Student: The target is the sulfur carrier subunit of bacterial molybdopterin synthase: MLRIRFFGSIREQLQTSSIDVEYAGEETVSDLMAKLIEKGERWLILEEQDVLVAVNMTLCGKDAVINSGDELAFFPPVTGG

The starting binder is a nanobody: DVQLVESGGGLVQAGGSLRLSCAASGFTFSDYDMYWGRQAPGKGREWVSGIDAGDEFRAYASSVKGRFTISRDNAKNTLYLQMNNLKPEDTALYYCAKDNYGDPKQPLYWGQGTQVTVSS

A model of the two together, with the target as the first chain:
């Protein structure tokens, strides 16, 4: 099981603050993001913005390894000023 | 009008501590996720920490985790960053930010920043 939280504009565009997803052997954050983006529609925000990700409360790259029981959070990009 | 006013910066020796404040006005502070970012000379702006509106979740950049603590006081419309065990690498202009309701052109509103300088 993975817990995924969404922050700021990402939360508002997805119309959800968190989801629980069954861990299916995804190796990295980018693998998980690809599966979420496949849902289409609102989920496309995850590829349309350069979102930031934290794994277990630590900001990391999208190549970060994930495991069952991890908590992820997606944040709006900080590059805009 | 939305305003974010950072304060609490200054010159401090390595190993020292500072507490930054961000006074917010012009919006309902308790409804918004809030963030700290920083920009060192000659570098791009870097995400430092984030806190959700209800203070149920906090996250940190790996370079500051364990040393910095984000917090908020929704009754005082104030965001805080407690910085301990400061290092010269932490020298930067520190900004607080408010989420901008899904505006794709400007996802965050930033304050003017407060300078933190850490000497060795």
């Amino acid at each position: 099981m993975l817990r995924i939280r969404f922050f700021g504009s990402i939360r508002e565009q997805l119309q959800t603050s968190s989801i629980d997803v069954e861990y299916a052997g995804e190796e990295t954050v980018s693998d998980l993001m690809a599966k979420l983006i496949e849902k289409g529609e609102r989920w496309l925000i995850l590829e349309e913005q350069d979102v930031l990700v934290a794994v277990n409360m630590t900001l990391c790259g999208k190549d970060a390894v994930i495991n069952s029981g991890d908590e992820l959070a997606f944040f709006p990009p900080v590059t805009g000023g | 009008d939305v305003q974010l006013v950072e304060s609490g910066g200054g010159l401090v020796q390595a190993g020292g501590s500072l507490r930054l404040s961000c006074a917010a006005s012009g919006f309902t502070f308790s409804d918004y996720d809030m963030y700290w970012g920083r920009q060192a000379p000659g570098k791009g702006r870097e995400w430092v920490s984030g806190i959700d509106a209800g203070d149920e979740f906090r996250a940190y950049a790996s370079s500051v985790k364990g040393r910095f603590t984000i917090s908020r006081d929704n009754a005082k419309n104030t965001l805080y960053l407690q910085m301990n065990n400061l290092k010269p690498e932490d020298t930067a202009l520190y900004y607080c930010a408010k989420d901008n309701y899904g505006d794709p052109k400007q996802p965050l509103y930033w304050g003017q920043g407060t300078q933190v300088t850490v000497s060795s």

Numbering each chain sequentially, with no antibody scheme, where do they meet?

Tutor: On the target, strand residues Phe7 and Phe75 and loop residue Met57 form a hydrophobic patch. The site also includes Gly8, the charged helix residues Arg11 and Glu12, and a tail from Pro76 onward. The nanobody covers it with all three CDR loops and some framework. Every structure and outcome here is a computed prediction, with no lab measurement behind it.

Student: Would aspartate in place of the binder's Tyr35 be worth keeping?

Tutor: No, predicted binding declines sharply. Tyr35, in CDR1, rests against target Phe75 and Pro76, and a short, charged side chain probably suits that greasy surface poorly. This candidate cannot be placed reliably, so its contacts are unknown. The starting design remains the reference, our best so far.

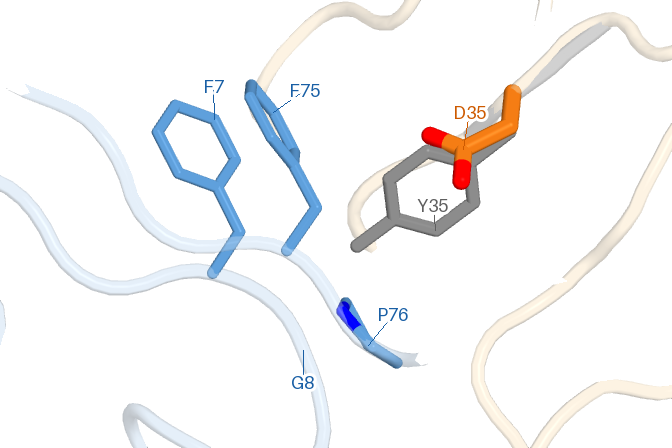
Aspartate in place of Tyr35 is overlaid on the earlier pose, with the old side chain gray, the new one orange, and target Phe7, Gly8, Phe75 and Pro76 blue. Throughout, dashed lines are the polar contacts of just the one model drawn; the text follows the consensus of the predictions, so the two can differ.

Student: If the reference acquires lysine in place of Gly102, which way does binding move?

Tutor: Probably nowhere; the prediction stays flat. This CDR3 glycine only grazes target Glu12, and lysine finds no lasting partner despite its complementary charge.

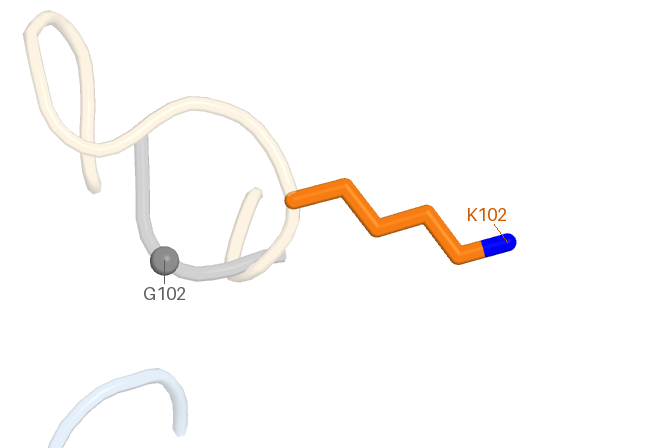
Lysine in place of Gly102 is shown with the old binder overlaid on the new pose.

Student: Does tyrosine in place of Ala59 make a stronger binder or a weaker one?

Tutor: Neither; it is predicted to bind equivalently. Ala59, in CDR2, touches target Met57 and Phe75. Tyrosine adds target Phe7, Ala54 and Ala73, but the binder's Phe57 loses target Glu71 and Ala73, so gains and losses may cancel. Alanine stays.

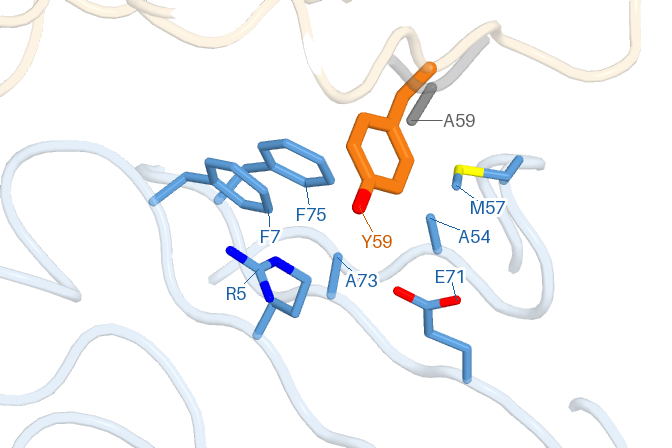
Tyrosine in place of Ala59 is shown with target Phe7, Ala54, Met57, Ala73 and Phe75.

Student: What do you expect from leucine in place of Ala53 together with tyrosine in place of Phe57?

Tutor: Stronger predicted binding, and this CDR2 pair enters the reference. Ala53 has no steady contact, while leucine brushes target Arg11. Tyr57 keeps the ring's contacts with target Arg5, Phe7, Met57, Glu71 and Ala73 and adds a hydrogen bond to that methionine's backbone. The binder's Tyr35 also reaches target Phe7. Adding a hydroxyl while preserving the ring plausibly helps, but neither replacement is tested alone.

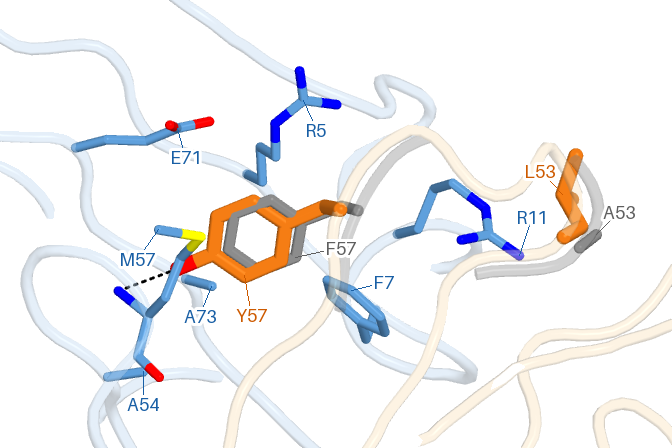
Leucine in place of Ala53 and tyrosine in place of Phe57 appear with target Arg5, Phe7, Arg11 and Met57.

Student: Does leucine in place of Tyr35 favor or disfavor binding?

Tutor: It disfavors binding in the prediction and is dropped. Tyr35 now lies against target Phe7 and Phe75, whereas leucine holds no steady contact. Hydrophobicity alone seems insufficient without the ring's reach.

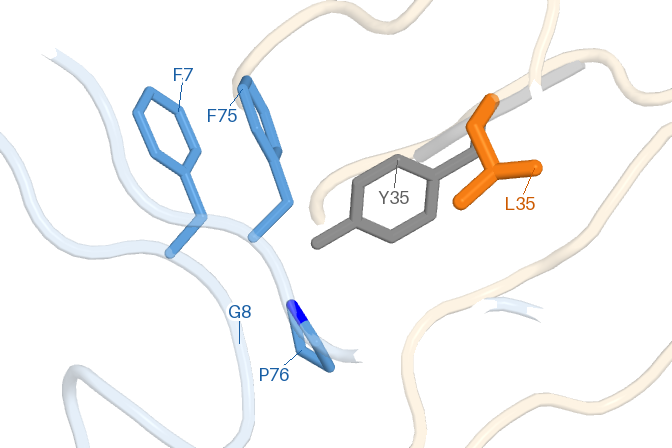
Leucine in place of Tyr35 appears with target Phe7, Gly8, Phe75 and Pro76.

Student: Is tyrosine in place of Ile51 worth adopting?

Tutor: No, modelled binding falls steeply. Ile51, in CDR2, only skims target Phe7. Tyrosine makes no stable target contact, and the binder's Tyr35 loses Phe7 too. The larger ring may disturb how neighboring binder residues sit.

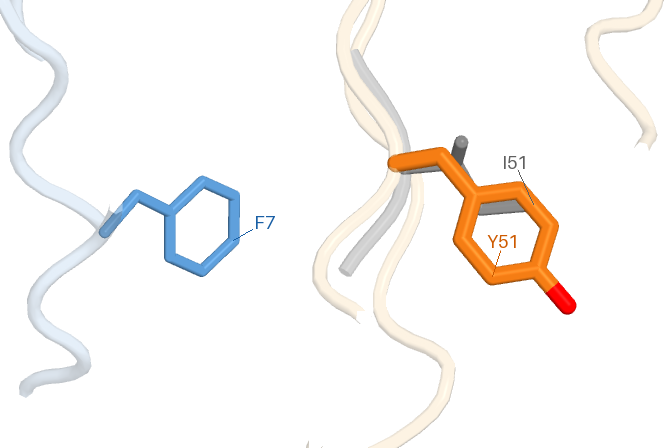
Tyrosine in place of Ile51 is shown with target Phe7.

Student: Where would binding go with glutamate in place of Gly54?

Tutor: It is expected to stay level, so the reference stands. Neither residue engages the target from this CDR2 position.

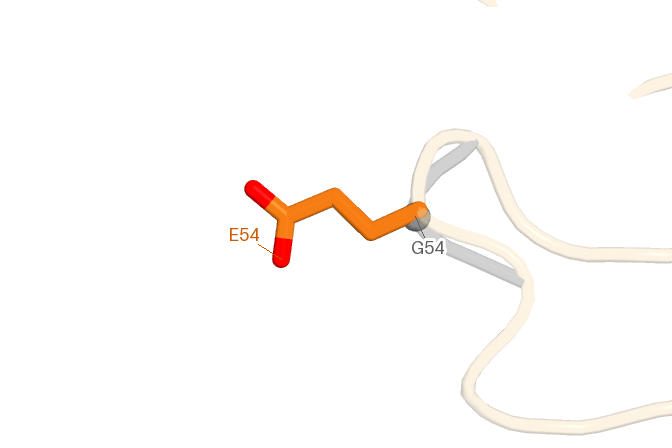
Glutamate in place of Gly54 is shown with no target residue near enough to draw.

Student: Is the candidate with lysine in place of Leu53 stronger or weaker?

Tutor: Neither, by prediction. Leucine's glancing touch on target Arg11 gives way to a positive charge near that arginine. Repulsion might be expected, but flexible lysine can perhaps turn toward solvent. Leu53 stays.

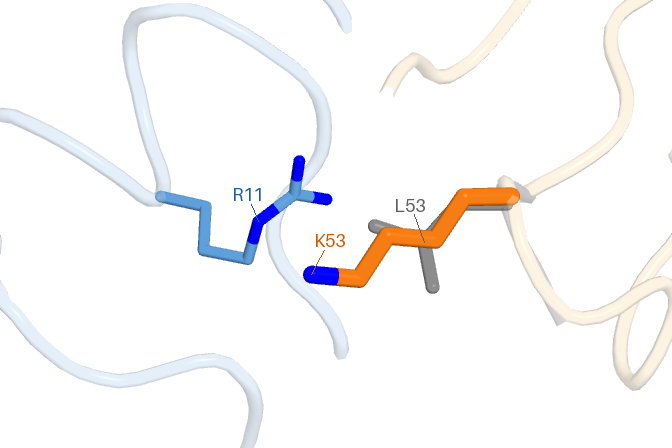
Lysine in place of Leu53 appears with target Arg11.

Student: What might arginine in place of Tyr101 do to binding?

Tutor: Probably nothing, as modelled. Tyr101, in CDR3, lies against target Gly8 and Glu12 and hydrogen-bonds to Arg11. Arginine keeps only Glu12, forming a salt bridge with it. That looks like an even trade, and it is not kept.

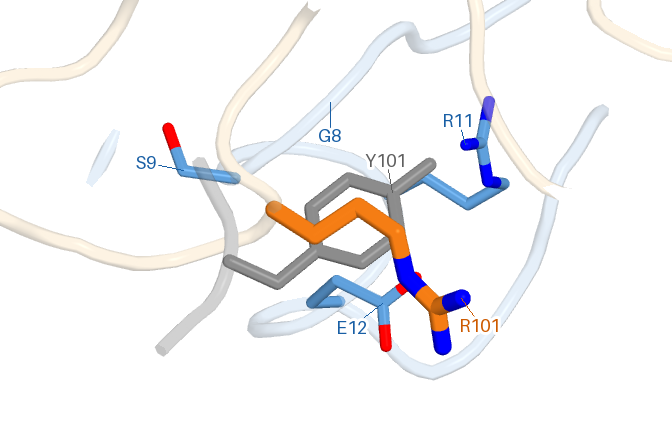
Arginine in place of Tyr101 appears with target Gly8, Ser9, Arg11 and Glu12.

Student: Does alanine in place of Leu53, with proline in place of Tyr101, help or hurt?

Tutor: The pair is predicted to do neither, leaving the reference unchanged. Alanine gives up the faint contact with target Arg11, and proline retains only target Glu12. This hints that Tyr57 matters more than Leu53 in the earlier gain, though the two replacements here could offset each other.

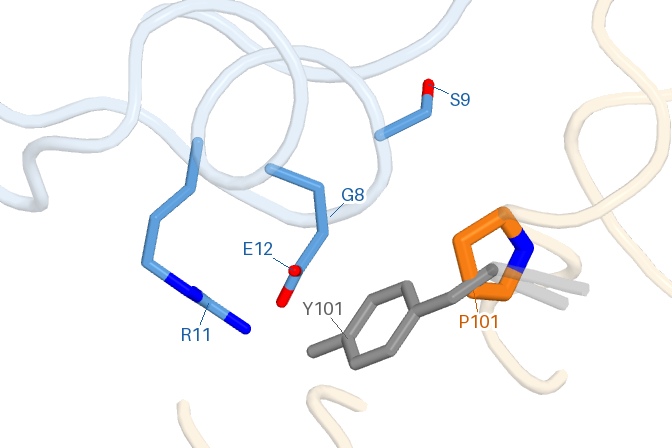
Proline in place of Tyr101 is shown with target Gly8, Ser9, Arg11 and Glu12.

Student: Would you keep isoleucine in place of Ala59 combined with glutamine in place of Asp99?

Tutor: No, computed binding drops a long way. Isoleucine keeps target Phe75 but exchanges Met57 for Ala54, while glutamine in CDR3 touches target Gly8 just as aspartate does. The binder's Pro104 picks up target Gln13, but its Tyr35 loses both target phenylalanines. That loss may explain the decline, though I cannot assign it to either replacement.

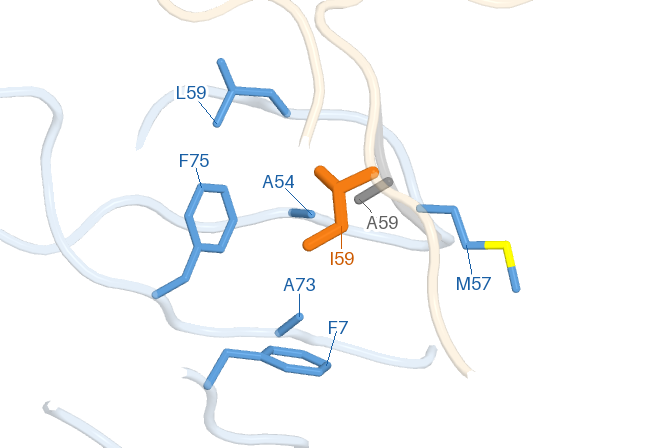
Isoleucine in place of Ala59 appears with target Phe7, Ala54, Met57 and Phe75.

Student: Suppose the reference takes lysine in place of Tyr101. Does binding rise or fall?

Tutor: It most likely stays flat, going by the prediction. Lysine touches target Glu12 without a salt bridge and gives up Gly8 and Arg11. Again a positive charge brings no evident benefit, and tyrosine stays.

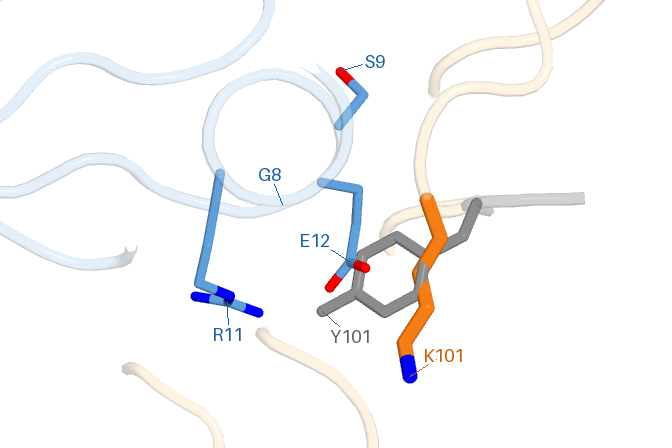
Lysine in place of Tyr101 is drawn with target Gly8, Ser9, Arg11 and Glu12.

Student: And leucine in place of Tyr101, stronger or weaker?

Tutor: A stronger binder in the prediction, and the new reference. Leucine stays against target Gly8 and Glu12 while losing the hydrogen bond to Arg11. A compact nonpolar side chain may fit well here, but the contacts alone do not explain the gain.

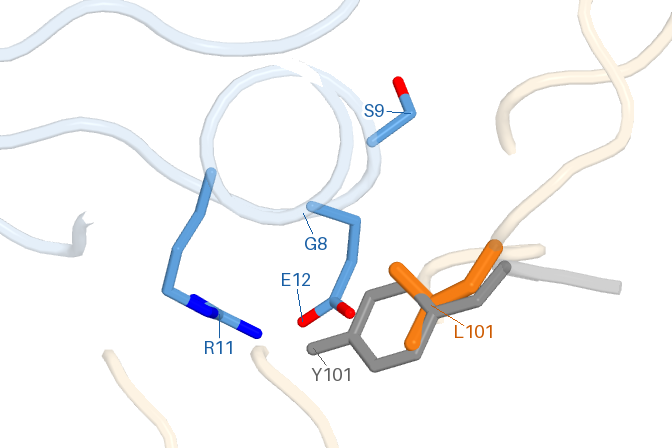
Leucine in place of Tyr101 appears with target Gly8, Ser9, Arg11 and Glu12.

Student: What would you expect of tyrosine in place of Asp52?

Tutor: Much weaker predicted binding, so aspartate stays. The binder's Asp52, in CDR2, sits against target Phe7, and tyrosine reaches Phe75 as well. The binder's Leu53 gains target Phe7 and its Leu108 gains target Val78. However, binder Asp33 and Tyr35 both lose Phe7, and Asp33 loses its salt bridge to target Arg11. The added bulk seems to displace more valuable contacts than it creates.

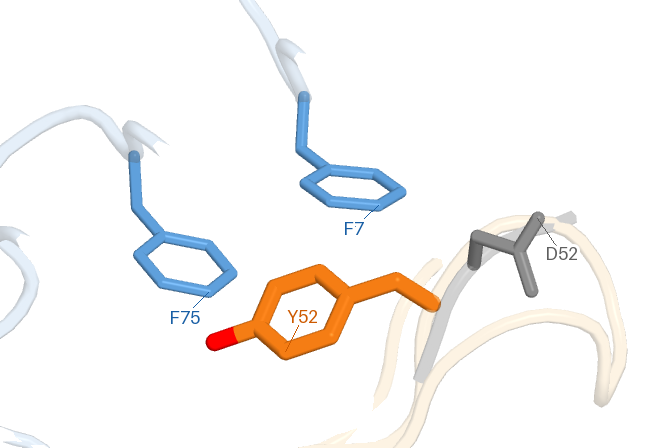
Tyrosine in place of Asp52 is shown with target Phe7 and Phe75.

Student: Is tyrosine in place of Leu108 favorable or unfavorable?

Tutor: It favors predicted binding and joins the reference. Leu108, in CDR3, only brushes target Pro77 and Val78. Tyrosine lies along target Pro76, Pro77 and Val78 and hydrogen-bonds to the Pro76 backbone. Aromatic rings pair well with prolines, which probably helps. Elsewhere, binder Asp99 gains a salt bridge to target Arg11, while binder Pro107 and Trp110 let go of target Pro77 and Val78, respectively.

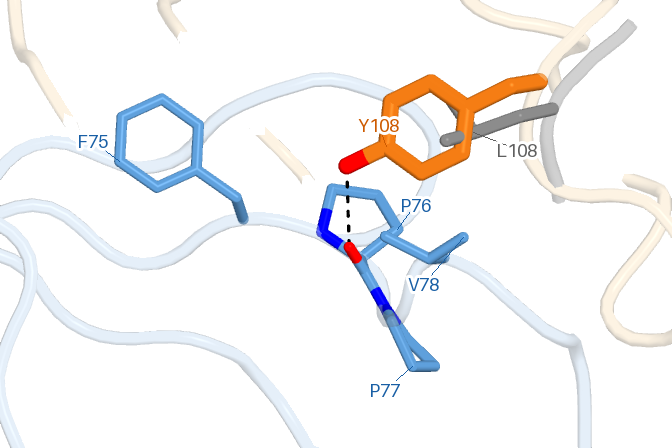
Tyrosine in place of Leu108 appears with target Phe75, Pro76, Pro77 and Val78.

Student: Is it worth putting tyrosine back in place of Leu101?

Tutor: Not especially; predicted binding barely changes, so leucine stays. Both residues contact target Gly8 and Glu12. Leucine's earlier advantage does not show with Tyr108 present, so it may depend on context.

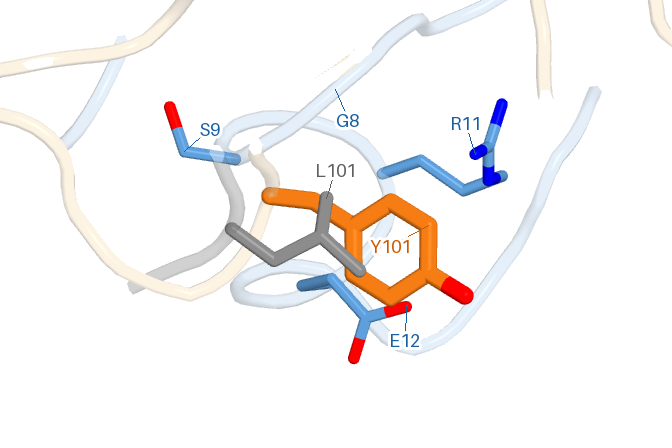
Tyrosine in place of Leu101 is drawn with target Gly8, Ser9, Arg11 and Glu12.

Student: Which design is best overall?

Tutor: The one carrying Leu53, Tyr57, Leu101 and Tyr108, which has a confidently modelled interface and is predicted to bind far better than the start: DVQLVESGGGLVQAGGSLRLSCAASGFTFSDYDMYWGRQAPGKGREWVSGIDLGDEYRAYASSVKGRFTISRDNAKNTLYLQMNNLKPEDTALYYCAKDNLGDPKQPYYWGQGTQVTVSS

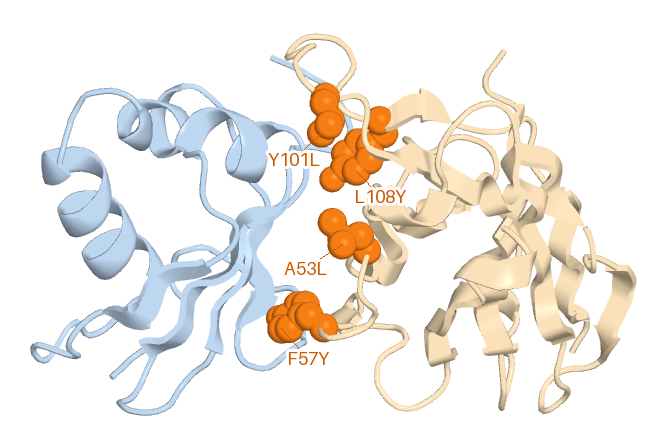
The final complex shows the target in pale blue and the binder in pale orange, with side chains that differ from the start as orange spheres.

Student: What does this target want from a binder?

Tutor: The predictions favor aromatic rings on its hydrophobic surfaces: binder Tyr35 against target Phe7 and Phe75, Tyr57 across target Phe7 and Met57, and Tyr108 along the target's proline-rich tail. In the best design, binder Asp33 and Asp99 both pair with target Arg11. The framework, never varied here, also contributes: Trp47 covers target Leu52, Leu59, Phe75 and Val78, Tyr60 makes backbone hydrogen bonds with target Met57 and Leu59, and Lys65 hydrogen-bonds to target Thr58.

Binder position 101 accepts varied side chains, with leucine ahead in one setting, and added charges at 53, 54, 101 and 102 bring no predicted gain. The predictions favor keeping Ile51 and Asp52 over tyrosine at either position, and avoiding the combination of Ile59 and Gln99. Above all, they favor protecting Tyr35, since every candidate modelled as weaker either replaces it or costs it contact with target Phe7.